# Pairing a minibinder with the strands of a glyoxalase-family protein

A site built from β-strands poses two chemical problems at once. Its exposed backbone groups need hydrogen-bond partners in the proper geometry, while its nonpolar side chains need cover that also accommodates their charged neighbors. Here the site belonged to a bacterial protein of the glyoxalase/bleomycin resistance/extradiol dioxygenase family, and its partner was an 87-residue minibinder.

Target sequence: MTLRLELFTSDMKKSVDFYTGILDFTMEGKQINYSYQPVKRGNVIFGIGPLSKLSDGHHFNPNLKNIQKGYGVEIVLEVDNVAEVYEKVKASGYPVEVPLTTQSWGLTDFRVVDPDGYYLRITSK

Starting binder: SADAENALDVDLRAVDRDGRLAFSLRIRSPRSSIHLIFVDPDPAVARRAARRLERALLRAHRRRPGKVRIPVPGAGGAMRSVEERAQ

The predicted pose of the binder on its target:
Amino acid sequence: MTLRLELFTSDMKKSVDFYTGILDFTMEGKQINYSYQPVKRGNVIFGIGPLSKLSDGHHFNPNLKNIQKGYGVEIVLEVDNVAEVYEKVKASGYPVEVPLTTQSWGLTDFRVVDPDGYYLRITSK
Amino acid sequence: SADAENALDVDLRAVDRDGRLAFSLRIRSPRSSIHLIFVDPDPAVARRAARRLERALLRAHRRRPGKVRIPVPGAGGAMRSVEERAQ
């Protein structure tokens, strides 16, 4: 049984490269499937697909990125060593939205915005 | 009640995130997990969105437990329409 979170992108290569190159997701298959590309990190599975397929049959609000920045949904990635992931993101030069902070609820997290505006909270377990 | 072959661990909680009331939805199976936090300037909007996804997910999973695909809420117009027409 498999749960997947579906993400939509205007640039398949840019999105897949962000997850596989910076956040240590692994790509299913050897080449990017430009129609639909699953990527996996431990128990977390994202299905990455082109935004054009989404808009053809759907009544979408083109303000999807605004939802992630002002309200809406944060995607939480629980990782074994959040400081190690944070240093890799910094070393890559990709912008960090909120730096690594130990929160009042005892967990440590940082935030990044993916290439398509999906807001990620990367946290200790 | 779901039987063992269809069971998901689904947990929806109110949480404080950065001084805002938000809603954490965790969905776990033996081999996969999803964790979303719903945030809106009006916390009732975030709560309704989270509960609606929770209910839709549980219903879909009971019918087809093989691969459950969850679009990011707000990506589809249906999610926004449901939120707008909430109780």

All structures and binding effects were computed rather than measured, and would need experiments to confirm them.

In the starting model, the binder's third strand paired with target G72, E74 and V76, and its fourth strand with target T2, R4 and E6. Each variant carried edits to the binder and was compared with the baseline, the best design up to that point.

## The strands and their charged surroundings

R17H was predicted to leave binding about the same. In the binder's first strand, arginine had rested against target W105, close to the like charge of target R121. In a shifted pose, histidine hydrogen-bonded to target E74 and R121 and lay against the glutamate, while binder P71 met target F60. These gains may have merely offset the lost tryptophan contact, and the edit was not kept.

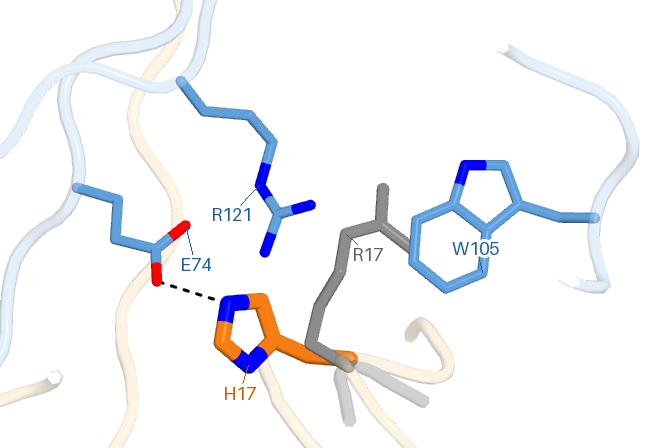
R17H with target E74, W105 and R121, showing the old side chain in gray, the new one in orange and target residues in blue. Here and below, any dashes link polar atoms that lie close in one sampled model; the description keeps to bonds found in a majority of the models.

L57V+I70Y was predicted to impair binding severely and was discarded. Binder I70, in the fourth strand, had made backbone hydrogen bonds with target R4 and E6 while covering target L5. Tyrosine held none of these contacts, the pose moved, and binder L8, I34 and L36 also lost packing. Position 57, in the second helix, had no lasting contact with either side chain. A poor fit of the larger aromatic ring was the likelier cause, although the edits were not separated.

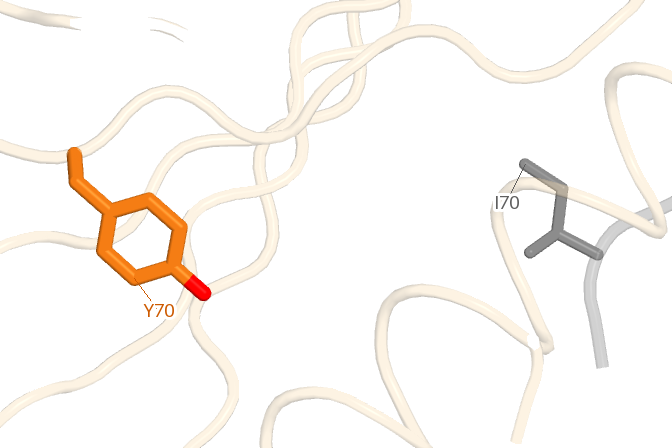
I70Y, with the old binder overlaid on the new pose and no target residue near enough to draw.

E83M made no appreciable difference to predicted binding. Neither glutamate nor methionine at this fifth-strand position engaged the target consistently, so the change in chemistry apparently had little to act on. The baseline stayed as it was.

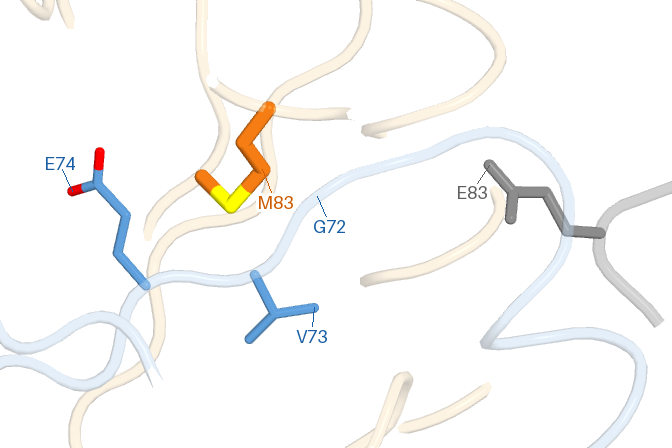
E83M with target G72, V73 and E74, the old binder overlaid on the new pose.

With H35L, predicted binding again held level, and histidine was retained. Both residues, sitting in the third strand, paired with the backbone of target V76 and lay against its side chain. Leucine offers the same backbone groups as histidine and suits a nonpolar neighbor, which probably explained the tolerance.

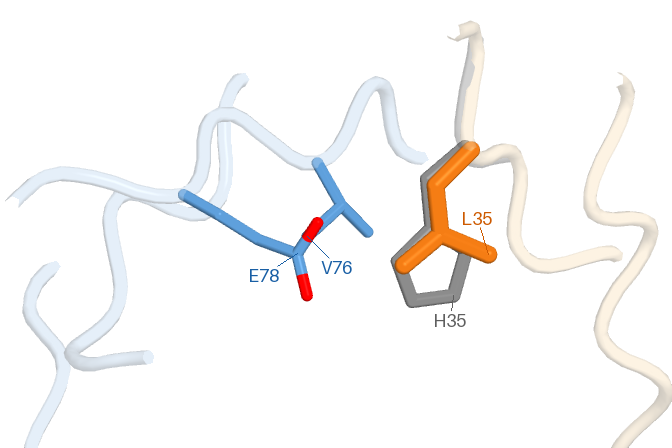
H35L with target V76 and E78.

H35F+R80E was also predicted to be neutral and was not adopted. As the pose shifted, phenylalanine preserved both interactions with target V76 and reached target E78. The charge reversal at binder position 80, in the fifth strand, involved no stable contact before or after. Together with H35L, this suggested that position 35 accepted varied side chains while its backbone stayed paired.

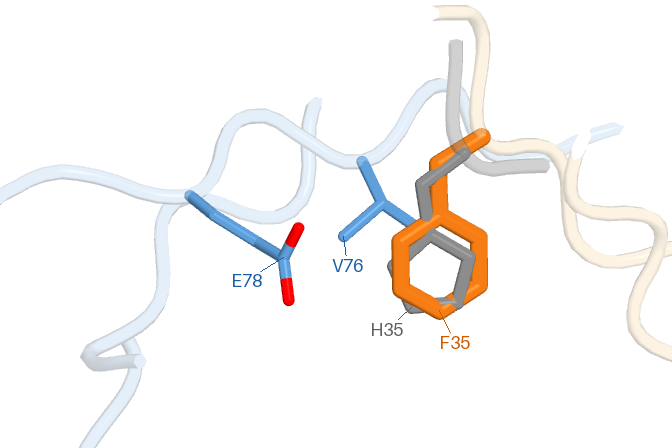
H35F with target V76 and E78.

## The loops and helix beside the strands

For P41A+P71V, the prediction was a large impairment of binding, and both prolines were retained. Binder P41, in the loop after the third strand, had leaned on target Y71, while binder P71, in the fourth strand, only grazed target E6. The variant could not be placed reliably, so its contacts were unknown. Proline restricts the backbone, and removing either one may have loosened a shape needed for pairing.

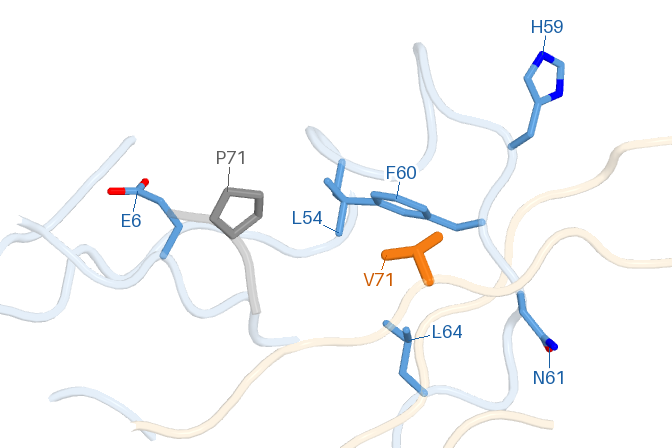
P71V overlaid on the earlier pose, with target E6, L54, H59, F60, N61 and L64.

L57M left predicted binding essentially unchanged. Leucine in the second helix had lacked a steady partner, and methionine just brushed target L3 in a shifted pose. So marginal a contact presumably buried little surface, and the edit was dropped.

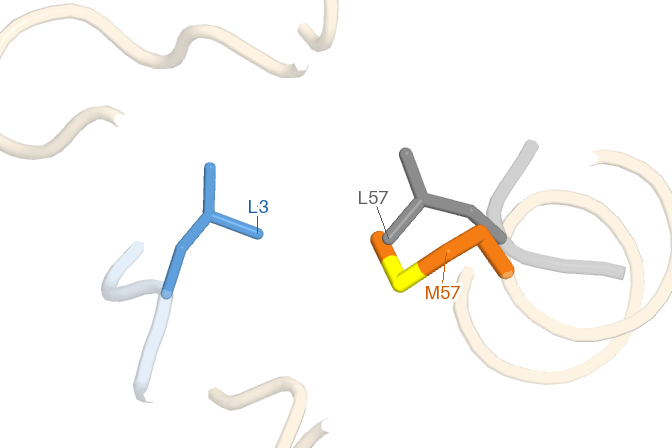
L57M with target L3.

F38Q+D40F was predicted to impair binding greatly. Binder F38 had covered target V73 from the end of the third strand, and binder D40, in the following loop, had lain against target Y71. No dependable pose emerged, and the pair was rejected. Polar glutamine may have been a poor partner for valine, but replacing a small charged loop residue with a bulky ring could also have contributed.

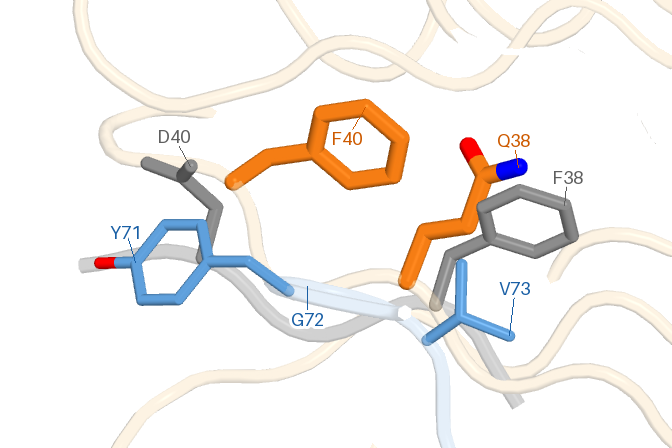
F38Q+D40F with target Y71, G72 and V73.

P65K+S81V was predicted to improve binding and became the new baseline. The edited residues' own contacts did not explain this: position 65, in the loop before the fourth strand, only skimmed target M1 before and after, and position 81, in the fifth strand, had no lasting partner.

The pose did shift, however. Binder V39 gained packing against target E74, binder P71 met target F8, and binder V72 formed a backbone hydrogen bond to target Y118. Binder R69 was no longer beside the like charge of target R4, although binder L8 and S29 lost contact with target L3 and M1, respectively. Releasing a proline constraint or adding strand-favoring valine might have encouraged this arrangement, but neither edit could be credited alone.

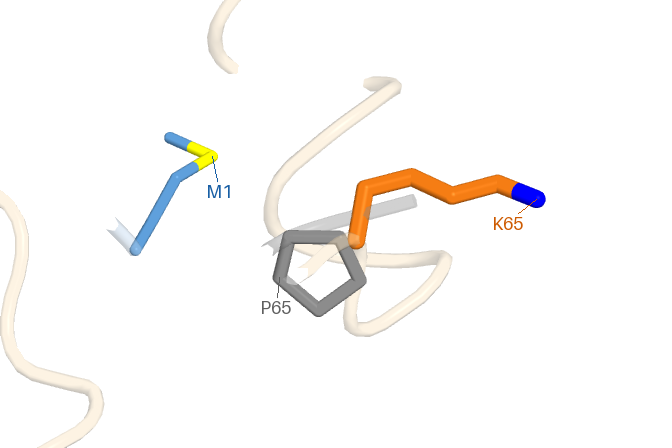
P65K with target M1.

K65R had no clear effect on predicted binding, so lysine stayed. Arginine kept the positive charge and the same faint contact with target M1. Elsewhere, binder R17 gained packing against target E74 while binder L36 lost it with target V73, changes that may have balanced.

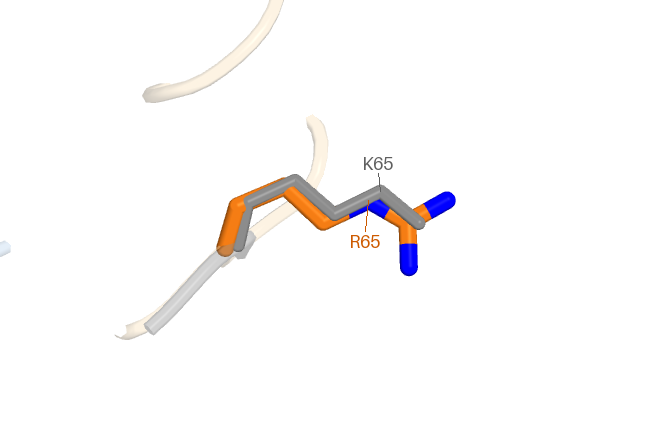
K65R, with no target residue near enough to draw.

A60L+K67S roughly matched the baseline in predicted binding and was set aside. Position 60, in the second helix, still only grazed target M1, and position 67, in the fourth strand, did the same with target T2. Binder R17 again settled against target E74. Both edited positions seemed too peripheral for added bulk or lost charge to matter much.

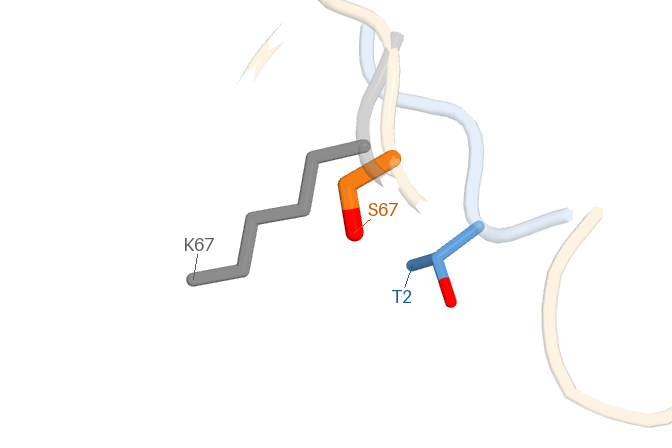
K67S with target T2.

## Along the third strand

S32M+I70Y was predicted to impair binding sharply and was not carried forward. Binder S32, at the start of the third strand, had fitted against target T2 and L3 and hydrogen-bonded to the latter's backbone. Binder I70 had paired with target R4 and E6 and covered L5. The variant gave no trustworthy pose. Methionine lacks serine's hydroxyl and needs more room, but tyrosine at position 70 had now appeared in two large predicted losses, so S32M could not be blamed by itself.

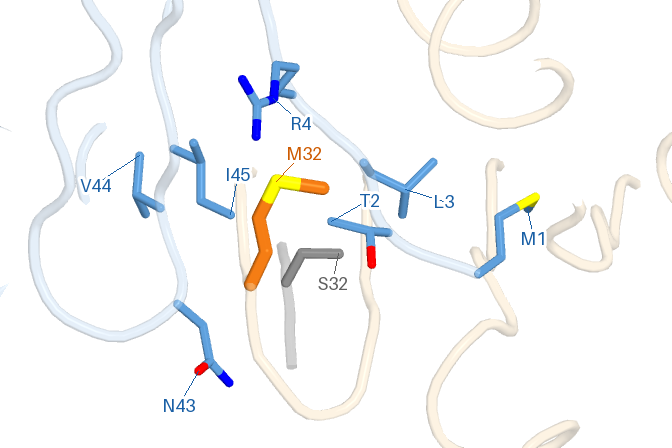
S32M overlaid on the earlier pose, with target M1 to R4 and N43 to I45.

R31K+S33T produced no real change in predicted binding, and the baseline stood. In the binder loop, arginine had lightly touched target N43 and I45, whereas lysine brushed only N43. Threonine at position 33 preserved the third strand's backbone hydrogen bond with target N43. Both edits were conservative, consistent with the nearly unchanged contacts.

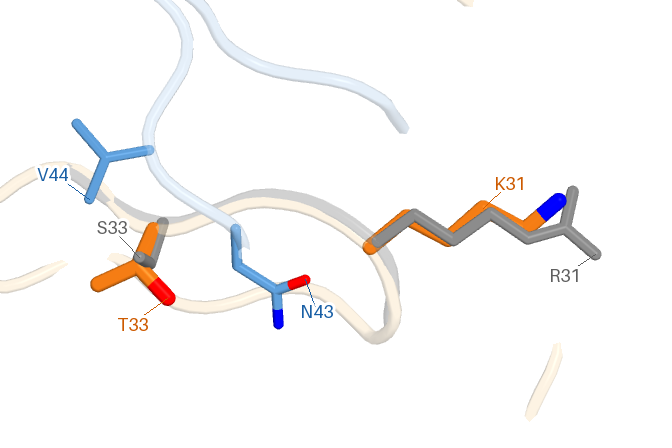
R31K+S33T with target N43 and V44.

With L36E+P41K, binding was predicted to be heavily impaired, and the pair was discarded. Binder L36 had sat among target L5, V73 and I75, while binder P41 only skimmed target Y71 in this baseline. The variant had no reliable placement. Burying a carboxylate among hydrocarbon side chains strips away its water without supplying a countercharge, making L36E a plausible cause. However, both variants that replaced P41 fared badly, so the proline may have mattered too.

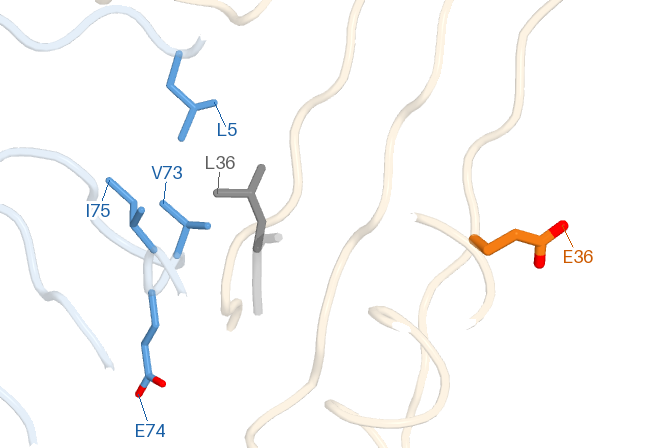
L36E overlaid on the earlier pose, with target L5, V73, E74 and I75.

## The fifth strand and the loop leading into it

G74A was predicted to impair binding markedly, so glycine remained. This binder loop residue had made glancing contacts with the target loop from I67 to G70, and alanine sustained none. Binder I34, L36 and V39 lost packing against target R4, L5 and E74, respectively, although binder R80 gained target F60. Glycine permits close approaches and backbone angles that are unfavorable for other residues, which may explain how one added methyl group disturbed distant contacts.

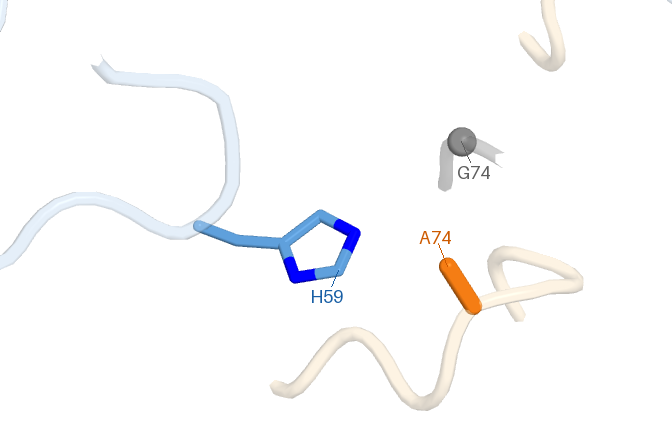
G74A with target H59, the old binder overlaid on the new pose.

E83M, now made alongside the retained P65K+S81V, was predicted to improve binding and was carried forward. Glutamate had lacked a stable partner, whereas methionine nestled against target M1 and L3, a nonpolar patch suited to its flexible, uncharged side chain. As the pose shifted, binder N6 packed against target M1 and hydrogen-bonded to its backbone, and binder L8 moved from target M1 to L3. Binder H61 lost target M1, and binder L36 lost target L5. Because the same edit had been neutral earlier, its benefit appeared to depend on one or both of the retained edits.

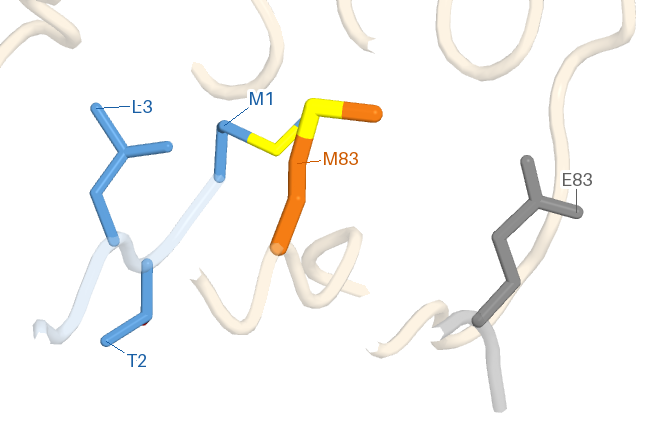
E83M with target M1, T2 and L3, the old binder overlaid on the new pose.

## The whole interface

The best design overall carried P65K+S81V+E83M, which together were predicted to improve binding greatly over the start.

Final binder: SADAENALDVDLRAVDRDGRLAFSLRIRSPRSSIHLIFVDPDPAVARRAARRLERALLRAHRRRKGKVRIPVPGAGGAMRVVMERAQ

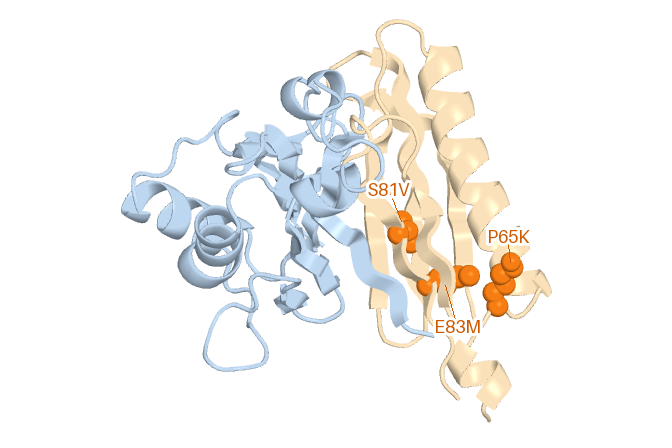
The final complex, with the target in pale blue, the binder in pale orange and side chains that differ from the start as orange spheres.

In this confidently modelled interface, the binder's fifth strand had taken over the pairing once made by the fourth. Binder R80, V82 and E84 formed backbone hydrogen bonds with target E6, R4 and T2, respectively. Binder M79 covered target L5, L7, V73, I75 and Y118, the cluster that binder V72 had covered at the start. The third strand kept its backbone partners.

The predictions therefore favored a binder that paired with both target segments, through S33, H35, I37 and V39 on one side and R80, V82 and E84 on the other. Between them they favored nonpolar side chains at binder I34, L36, F38 and M79, with M83 against target M1 and L3. Complementary charges lined the rim, where binder R17, D18, R26, R80 and E84 formed salt bridges with target E74, R111, E78, E6 and R4, respectively, though their individual value was not established. Position 35 tolerated histidine, leucine or phenylalanine.

The clearest edit to avoid was replacing binder G74 with alanine. With less certainty, because the edits came in pairs, the predictions also disfavored charge or polarity at binder positions 36 and 38, tyrosine at 70, and loss of proline at 41 or 71. All of these cautions came from poses that preceded the exchange of strands.